The target is a DUF3343 domain-containing protein from Tissierellia, possibly just one domain of it. The binding site spans a helix, a strand and neighbouring loops, and the binder is a nanobody. All structures here are computational predictions, and each outcome is an assessment of the modelled interface, not a measurement.

Target sequence: MEFDCIITFDTMSYVLKFEKVLKQNNIKVQLKPVPREFSSSCGTCGAIYSEDLEKALSICKSEKIRYDEIFQLNK

Starting nanobody: QVQLQESGGGLVQPGGSLRLSCAASGSISSLSTLGWYRQPPGKQREWVATINRSGYINYADSVKGRFAISRDNAKNTVYLQMNDLKPEDTAVYYCNAFAYGDTSWGQGTQVTVSS

Predicted complex (target, then binder):
Amino acid sequence: MEFDCIITFDTMSYVLKFEKVLKQNNIKVQLKPVPREFSSSCGTCGAIYSEDLEKALSICKSEKIRYDEIFQLNK
Amino acid sequence: QVQLQESGGGLVQPGGSLRLSCAASGSISSLSTLGWYRQPPGKQREWVATINRSGYINYADSVKGRFAISRDNAKNTVYLQMNDLKPEDTAVYYCNAFAYGDTSWGQGTQVTVSS
């Protein structure tokens, strides 16, 4: 099953913290280059499963991680 | 946190159309991602469509070709045009907005597709 949700961030600091806290909460996450068709201030994004999105965003709020955009990818 | 209010739901026959609207309490032009989700009876809420600040649009496979998301930044409103409706589209439809670590949800509007 492939990751089907991408979250972009303003800085590399935020994307690294995103990966760390999601792993601490047992949420599968992969850092990837932002796909060329998307524009982003930071060239790295976090890929997750769509079903984990609400939980991931709740963690971002509690950890003060500022995300930029959320892209839902069809699978 | 922006407040969201859906409208436009109702009862419609299979093959019919509905247009959902989602009014925002503030400017939507700077919000990162706007979307529609739905919760069918007895099921978990599922993604339907999103529109990003950049204009990128995507749909769940089950609605692709039948539904169209759009936004009107001047009216601070997001739309979901639903065509060729089927009984499996029956659900409470929620709009949502993602902005800078916050998530906003509307109260939902019921869509029922039945003869």

Numbering runs sequentially along each chain, not by an antibody scheme. Every replacement is in the binder, and each mutant is compared with the baseline, the best design so far.

What happens with Ser32 to Leu and Thr33 to Val in CDR1, plus Tyr100 to Phe in CDR3?

Result: The mutant underperforms in silico. In the baseline, Ser32 and Thr33 hydrogen-bond to the target backbone at Asp68 and Ile70, while Tyr100 rests against the target's Arg66. All three replacements remove a hydroxyl, but the mutant has no reliable pose to show which matters.

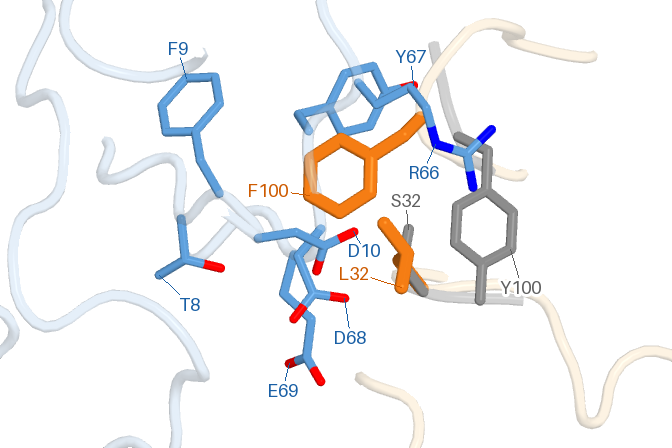
Tyr100 to Phe and Ser32 to Leu, overlaid on the baseline pose near target Arg66, Asp68 and Glu69, with old side chains gray, new ones orange and target residues blue. Each close-up shows one of several predicted models, with close polar atoms joined by dashes; a bond that most other predictions lack is treated as absent in the text.

What about Thr33 to Lys alone?

Result: This replacement is predicted to weaken binding. The model cannot place the mutant confidently. A long, charged side chain may be a poor substitute for threonine's short hydrogen bond to the target's Ile70 backbone.

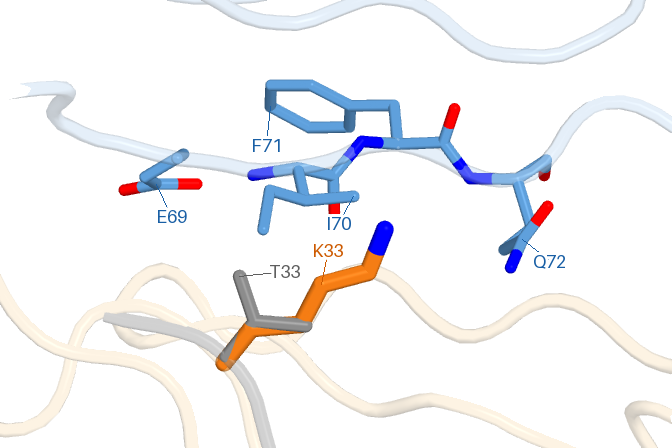
Thr33 to Lys, overlaid on the baseline pose beside target Ile70 and Gln72.

How do Ser32 to Asn, Thr33 to Phe and Tyr100 to Gln fare together?

Result: The mutant is expected to be a stronger binder and becomes the baseline. Asn32 keeps the bond to the target's Asp68 backbone and adds packing on its Tyr67. Phe33 trades a hydrogen bond for contact with target Leu53, Ile70 and Gln72, and Gln100 bonds through its backbone to target Tyr67. Nearby, the binder's Ser54 gains bonds to target Glu69, while its Tyr37 loses one to target Gln72. Covering nonpolar surface plausibly helps, though the credit cannot be divided.

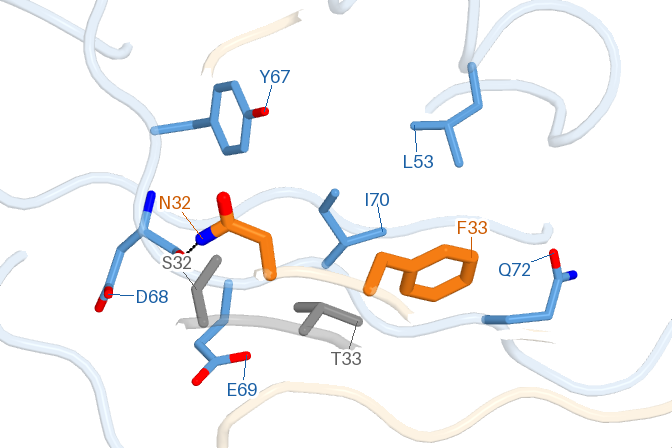
Ser32 to Asn and Thr33 to Phe, with target Leu53, Tyr67, Asp68, Ile70 and Gln72.

What does Phe98 to Ile do in CDR3?

Result: It is predicted to strengthen binding and is carried forward. Phenylalanine touches the target's Leu53, Glu54 and Leu57, while isoleucine keeps the leucines and leaves the glutamate. A smaller, branched side chain may fit this greasy patch more comfortably.

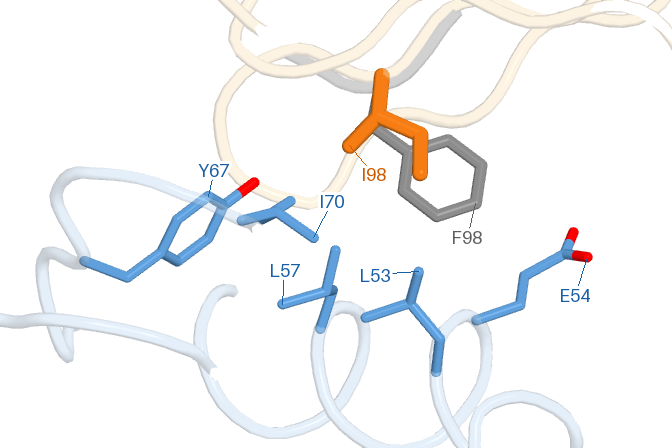
Phe98 to Ile, with target Leu53, Glu54 and Leu57.

Staying in CDR3, what of Gly101 to Ala with Thr103 to Val?

Result: The pair outperforms in silico and joins the baseline. Gly101 offers a backbone hydrogen bond to target Tyr67, whereas alanine lies against target Leu57 and Lys61. Val103 sits on target Glu54 as threonine does, and the binder's Trp105 gains a hydrogen bond to that glutamate. Small nonpolar groups seem to suit this helix face.

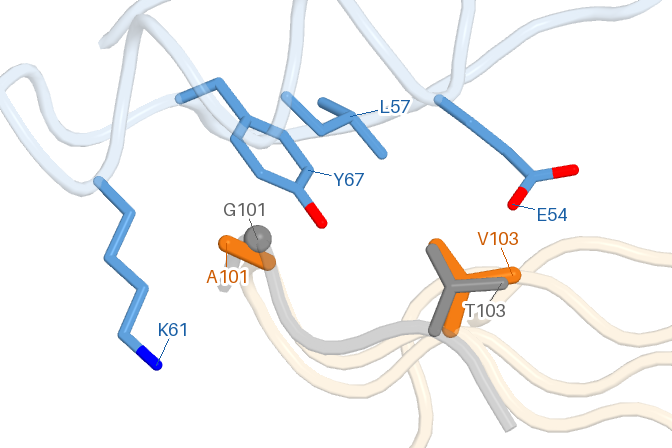
Gly101 to Ala and Thr103 to Val, with target Glu54, Leu57, Lys61 and Tyr67.

What if Asn32 to Tyr is combined with Thr50 to Lys and Ser54 to Met in CDR2?

Result: These replacements are expected to hurt badly. The baseline's three small polar residues meet the target strand at Asp68, Gln72 and Glu69, respectively. Larger ones may crowd it, but no dependable pose emerges to confirm this.

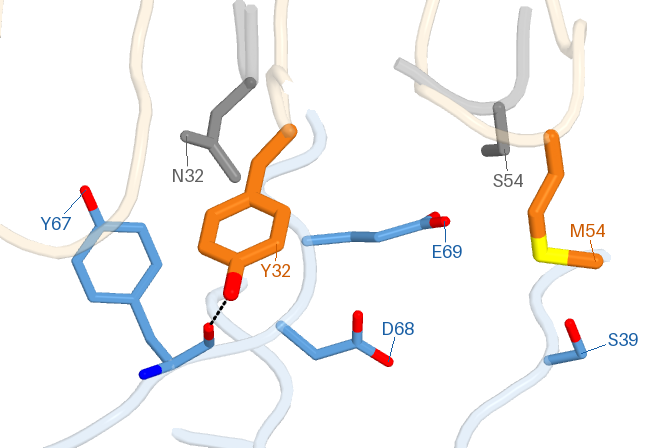
Asn32 to Tyr and Ser54 to Met, with target Tyr67, Asp68 and Glu69.

How does CDR2 respond to Tyr56 to Met?

Result: The mutant is expected to be a much weaker binder. Tyr56 lies against the target's Phe38 and Phe71, and with methionine the pose becomes uncertain. A flexible chain probably cannot reproduce the fit of tyrosine's flat ring against these aromatics.

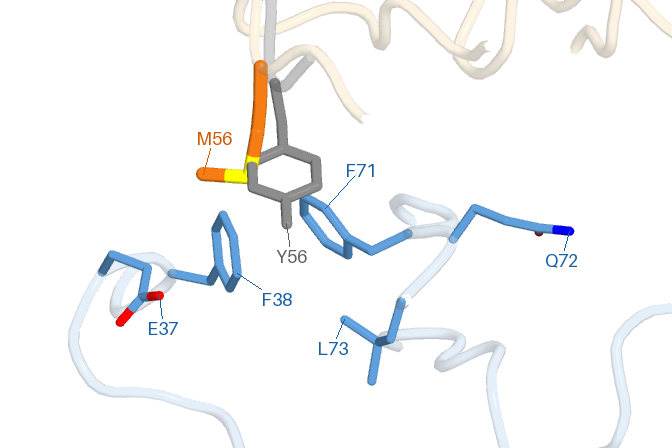
Tyr56 to Met, with target Phe38 and Phe71.

What follows from Tyr59 to Lys in CDR2 and Val103 to Ala?

Result: The mutant underperforms by a wide margin in silico. Tyr59's backbone bond to target Asn74 dwindles to a glancing contact with lysine. Ala103 still meets target Glu54, but the binder's Ile98 loses touch with target Ile70. Either replacement could be responsible.

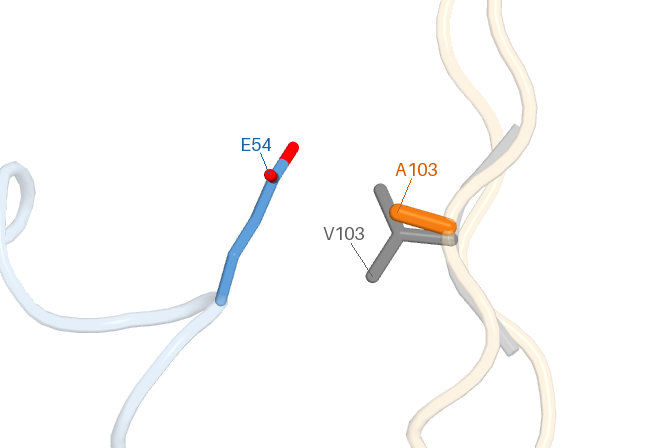
Val103 to Ala, with target Glu54.

And Gln100 to Tyr, restoring the starting residue?

Result: Predicted binding is essentially unchanged, so Gln100 stays. Tyrosine keeps the backbone bond to target Tyr67, adds bonds to the target backbone at Cys60 and Ile65, and leans on its Lys61 and Tyr67. More contacts need not mean a better design.

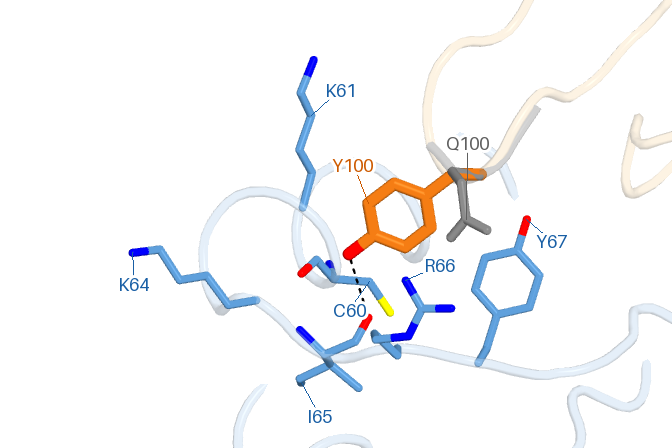
Gln100 to Tyr, with target Cys60, Lys61, Ile65 and Tyr67.

What if Gln100 to Tyr comes with Phe33 to Thr?

Result: This is predicted to weaken binding sharply. Phe33 covers target Ile70 and Gln72, whereas threonine only grazes Ile70. Tyr100 retains the backbone bond to target Tyr67, but the binder's Ala101 leaves target Leu57. Since Tyr100 alone is neutral, losing the Phe33 ring is the likely cause.

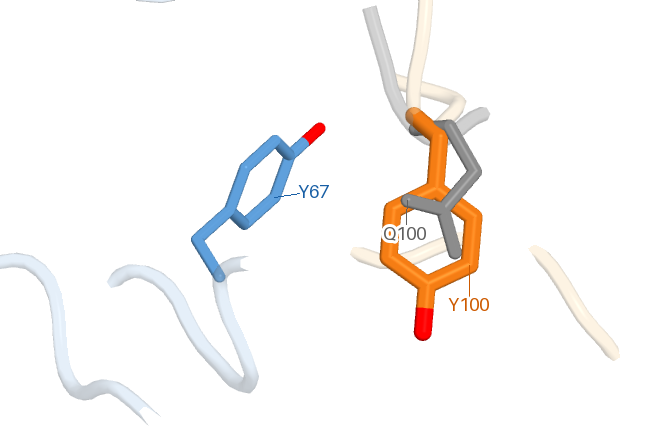
Gln100 to Tyr, with target Tyr67.

What comes of Arg53 to Pro and Tyr59 to Met, both in CDR2?

Result: The mutant falls far below the baseline in silico. Arg53 forms salt bridges with the target's Asp68 and Glu69, and Tyr59's backbone bonds to its Asn74. Proline removes the charge and constrains the loop, a plausible liability, though the mutant's pose is too uncertain to interpret.

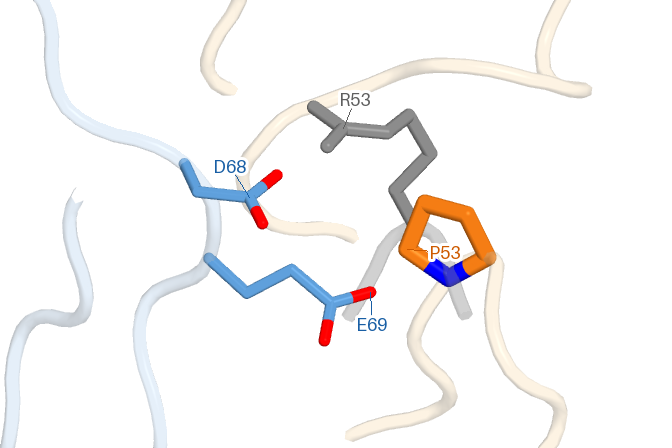
Arg53 to Pro, with target Asp68 and Glu69.

How about Phe33 to Lys, Ala101 to Leu and Val103 to Ala?

Result: A much weaker binder is expected. Lys33 reaches target Leu53 and Ile70 but gives up Gln72, bringing charge to a nonpolar patch. Leu101 leaves target Leu57 for Cys60 and Tyr67 while keeping Lys61, and Ala103 stays on target Glu54. No single culprit is isolated.

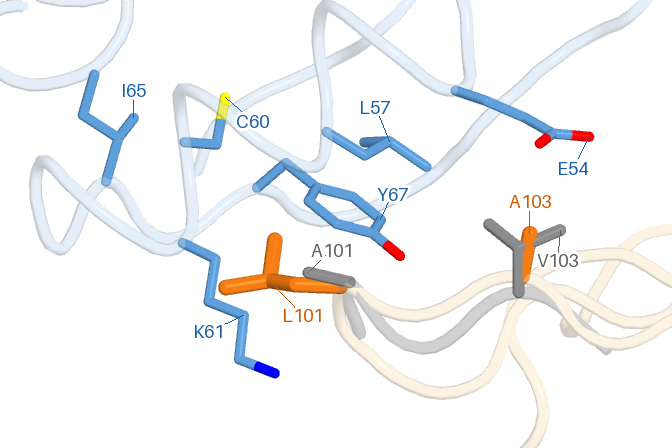
Ala101 to Leu and Val103 to Ala, with target Glu54, Leu57, Cys60, Lys61 and Tyr67.

What do Asn32 to Asp and Leu34 to Val in CDR1 do alongside Ala99 to Leu in CDR3?

Result: The trio is expected to help and enters the baseline. Asp32 still packs on target Tyr67 and now hydrogen-bonds to it instead of the target's Asp68 backbone. Position 34 makes no steady contact either way, and Leu99, unlike alanine, just brushes target Tyr67. The backbone bond to that tyrosine passes from the binder's Gln100 to Ala101. These small shifts do not clearly explain the gain.

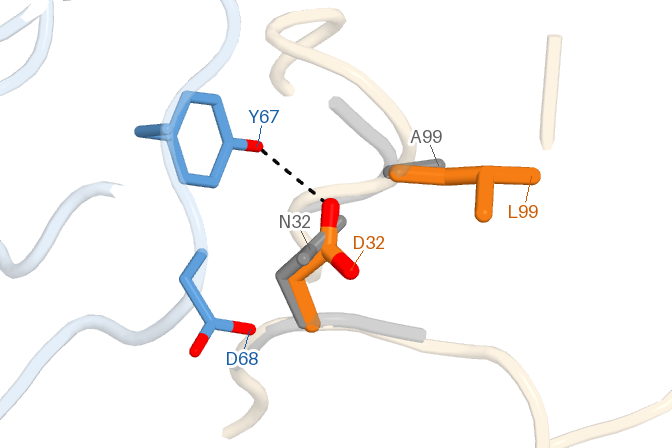
Asn32 to Asp and Ala99 to Leu, with target Tyr67 and Asp68.

What happens in CDR2 with Asn52 to Tyr, Tyr56 to Trp and Asn58 to Ser?

Result: Binding is predicted to weaken greatly. In the baseline, Asn52 bonds to target Glu69 and Ile70, Asn58 bonds to target Gln72 and Asn74, and Tyr56 covers target Phe38, Phe71 and Leu73. Resizing all three may spoil this close fit, though the model settles on no trustworthy arrangement.

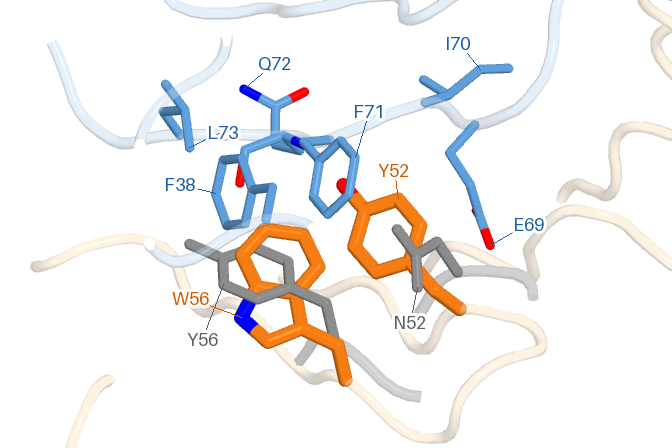
Tyr56 to Trp and Asn52 to Tyr, overlaid on the baseline pose near target Phe38, Glu69 and Phe71.

What about Phe33 to Tyr with Ser54 to Glu?

Result: The pair is expected to hurt considerably. Tyr33 keeps target Ile70 but exchanges Gln72 for Leu53. The binder's Glu54 loses serine's side-chain bond to target Glu69 and puts a negative charge beside it. Repulsion is a reasonable suspect, although the added hydroxyl on Tyr33 may contribute.

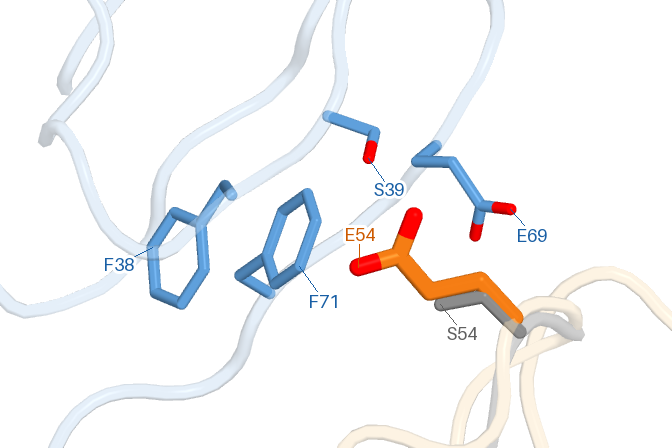
Ser54 to Glu, with target Glu69 and Phe71.

How do Arg53 to Asp, Asp102 to Gly and Val103 to Leu fare?

Result: The mutant underperforms severely in silico. It removes the charges behind Arg53's salt bridges to target Asp68 and Glu69 and Asp102's to target Lys61, and enlarges the side chain facing target Glu54. Poor charge matching could explain this, but there is no credible pose to check.

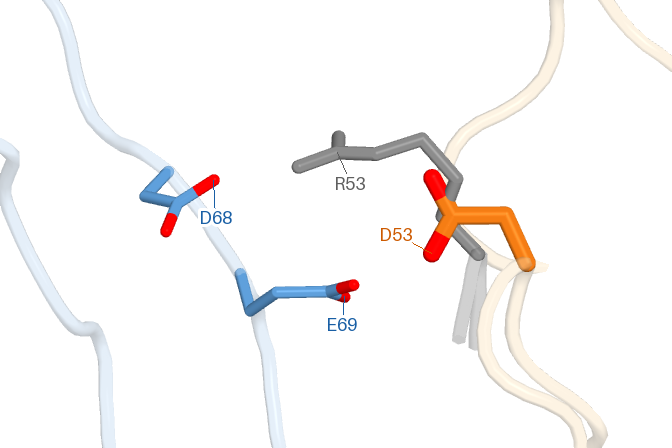
Arg53 to Asp, overlaid on the baseline pose beside target Asp68 and Glu69.

The best design overall is the baseline completed by Asp32, Val34 and Leu99, which also carries Phe33, Ile98, Gln100, Ala101 and Val103. Its interface is confidently modelled, and it is expected to be a much stronger binder than the start.

Final nanobody: QVQLQESGGGLVQPGGSLRLSCAASGSISSLDFVGWYRQPPGKQREWVATINRSGYINYADSVKGRFAISRDNAKNTVYLQMNDLKPEDTAVYYCNAILQADVSWGQGTQVTVSS

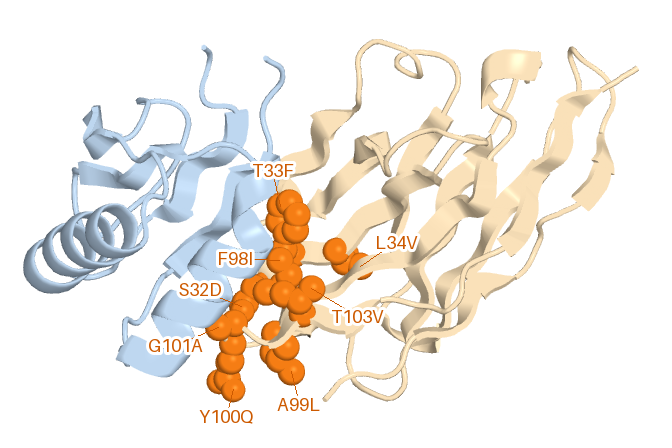
The final complex, with the target pale blue, the binder pale orange and side chains that differ from the start as orange spheres.

So what does this target want from a binder? Along its strand, the predictions favor Phe33 over target Ile70 and Gln72, and Tyr56 against target Phe38, Phe71 and Leu73. Around these rings they favor compact hydrogen-bonding side chains at binder positions 32, 52, 54 and 58. Against the helix, they favor modest nonpolar residues: Ile98, Ala101 and Val103. Binder position 100 accepts glutamine or tyrosine.

The favored designs also match charges, with Arg53 facing target Asp68 and Glu69, and Asp102 facing target Lys61. The predictions argue against giving up the rings at binder positions 33 and 56. More tentatively, since those replacements come in groups, they argue against acids near target Glu69, bulkier residues at the small polar CDR2 positions, and replacing the binder's Tyr59.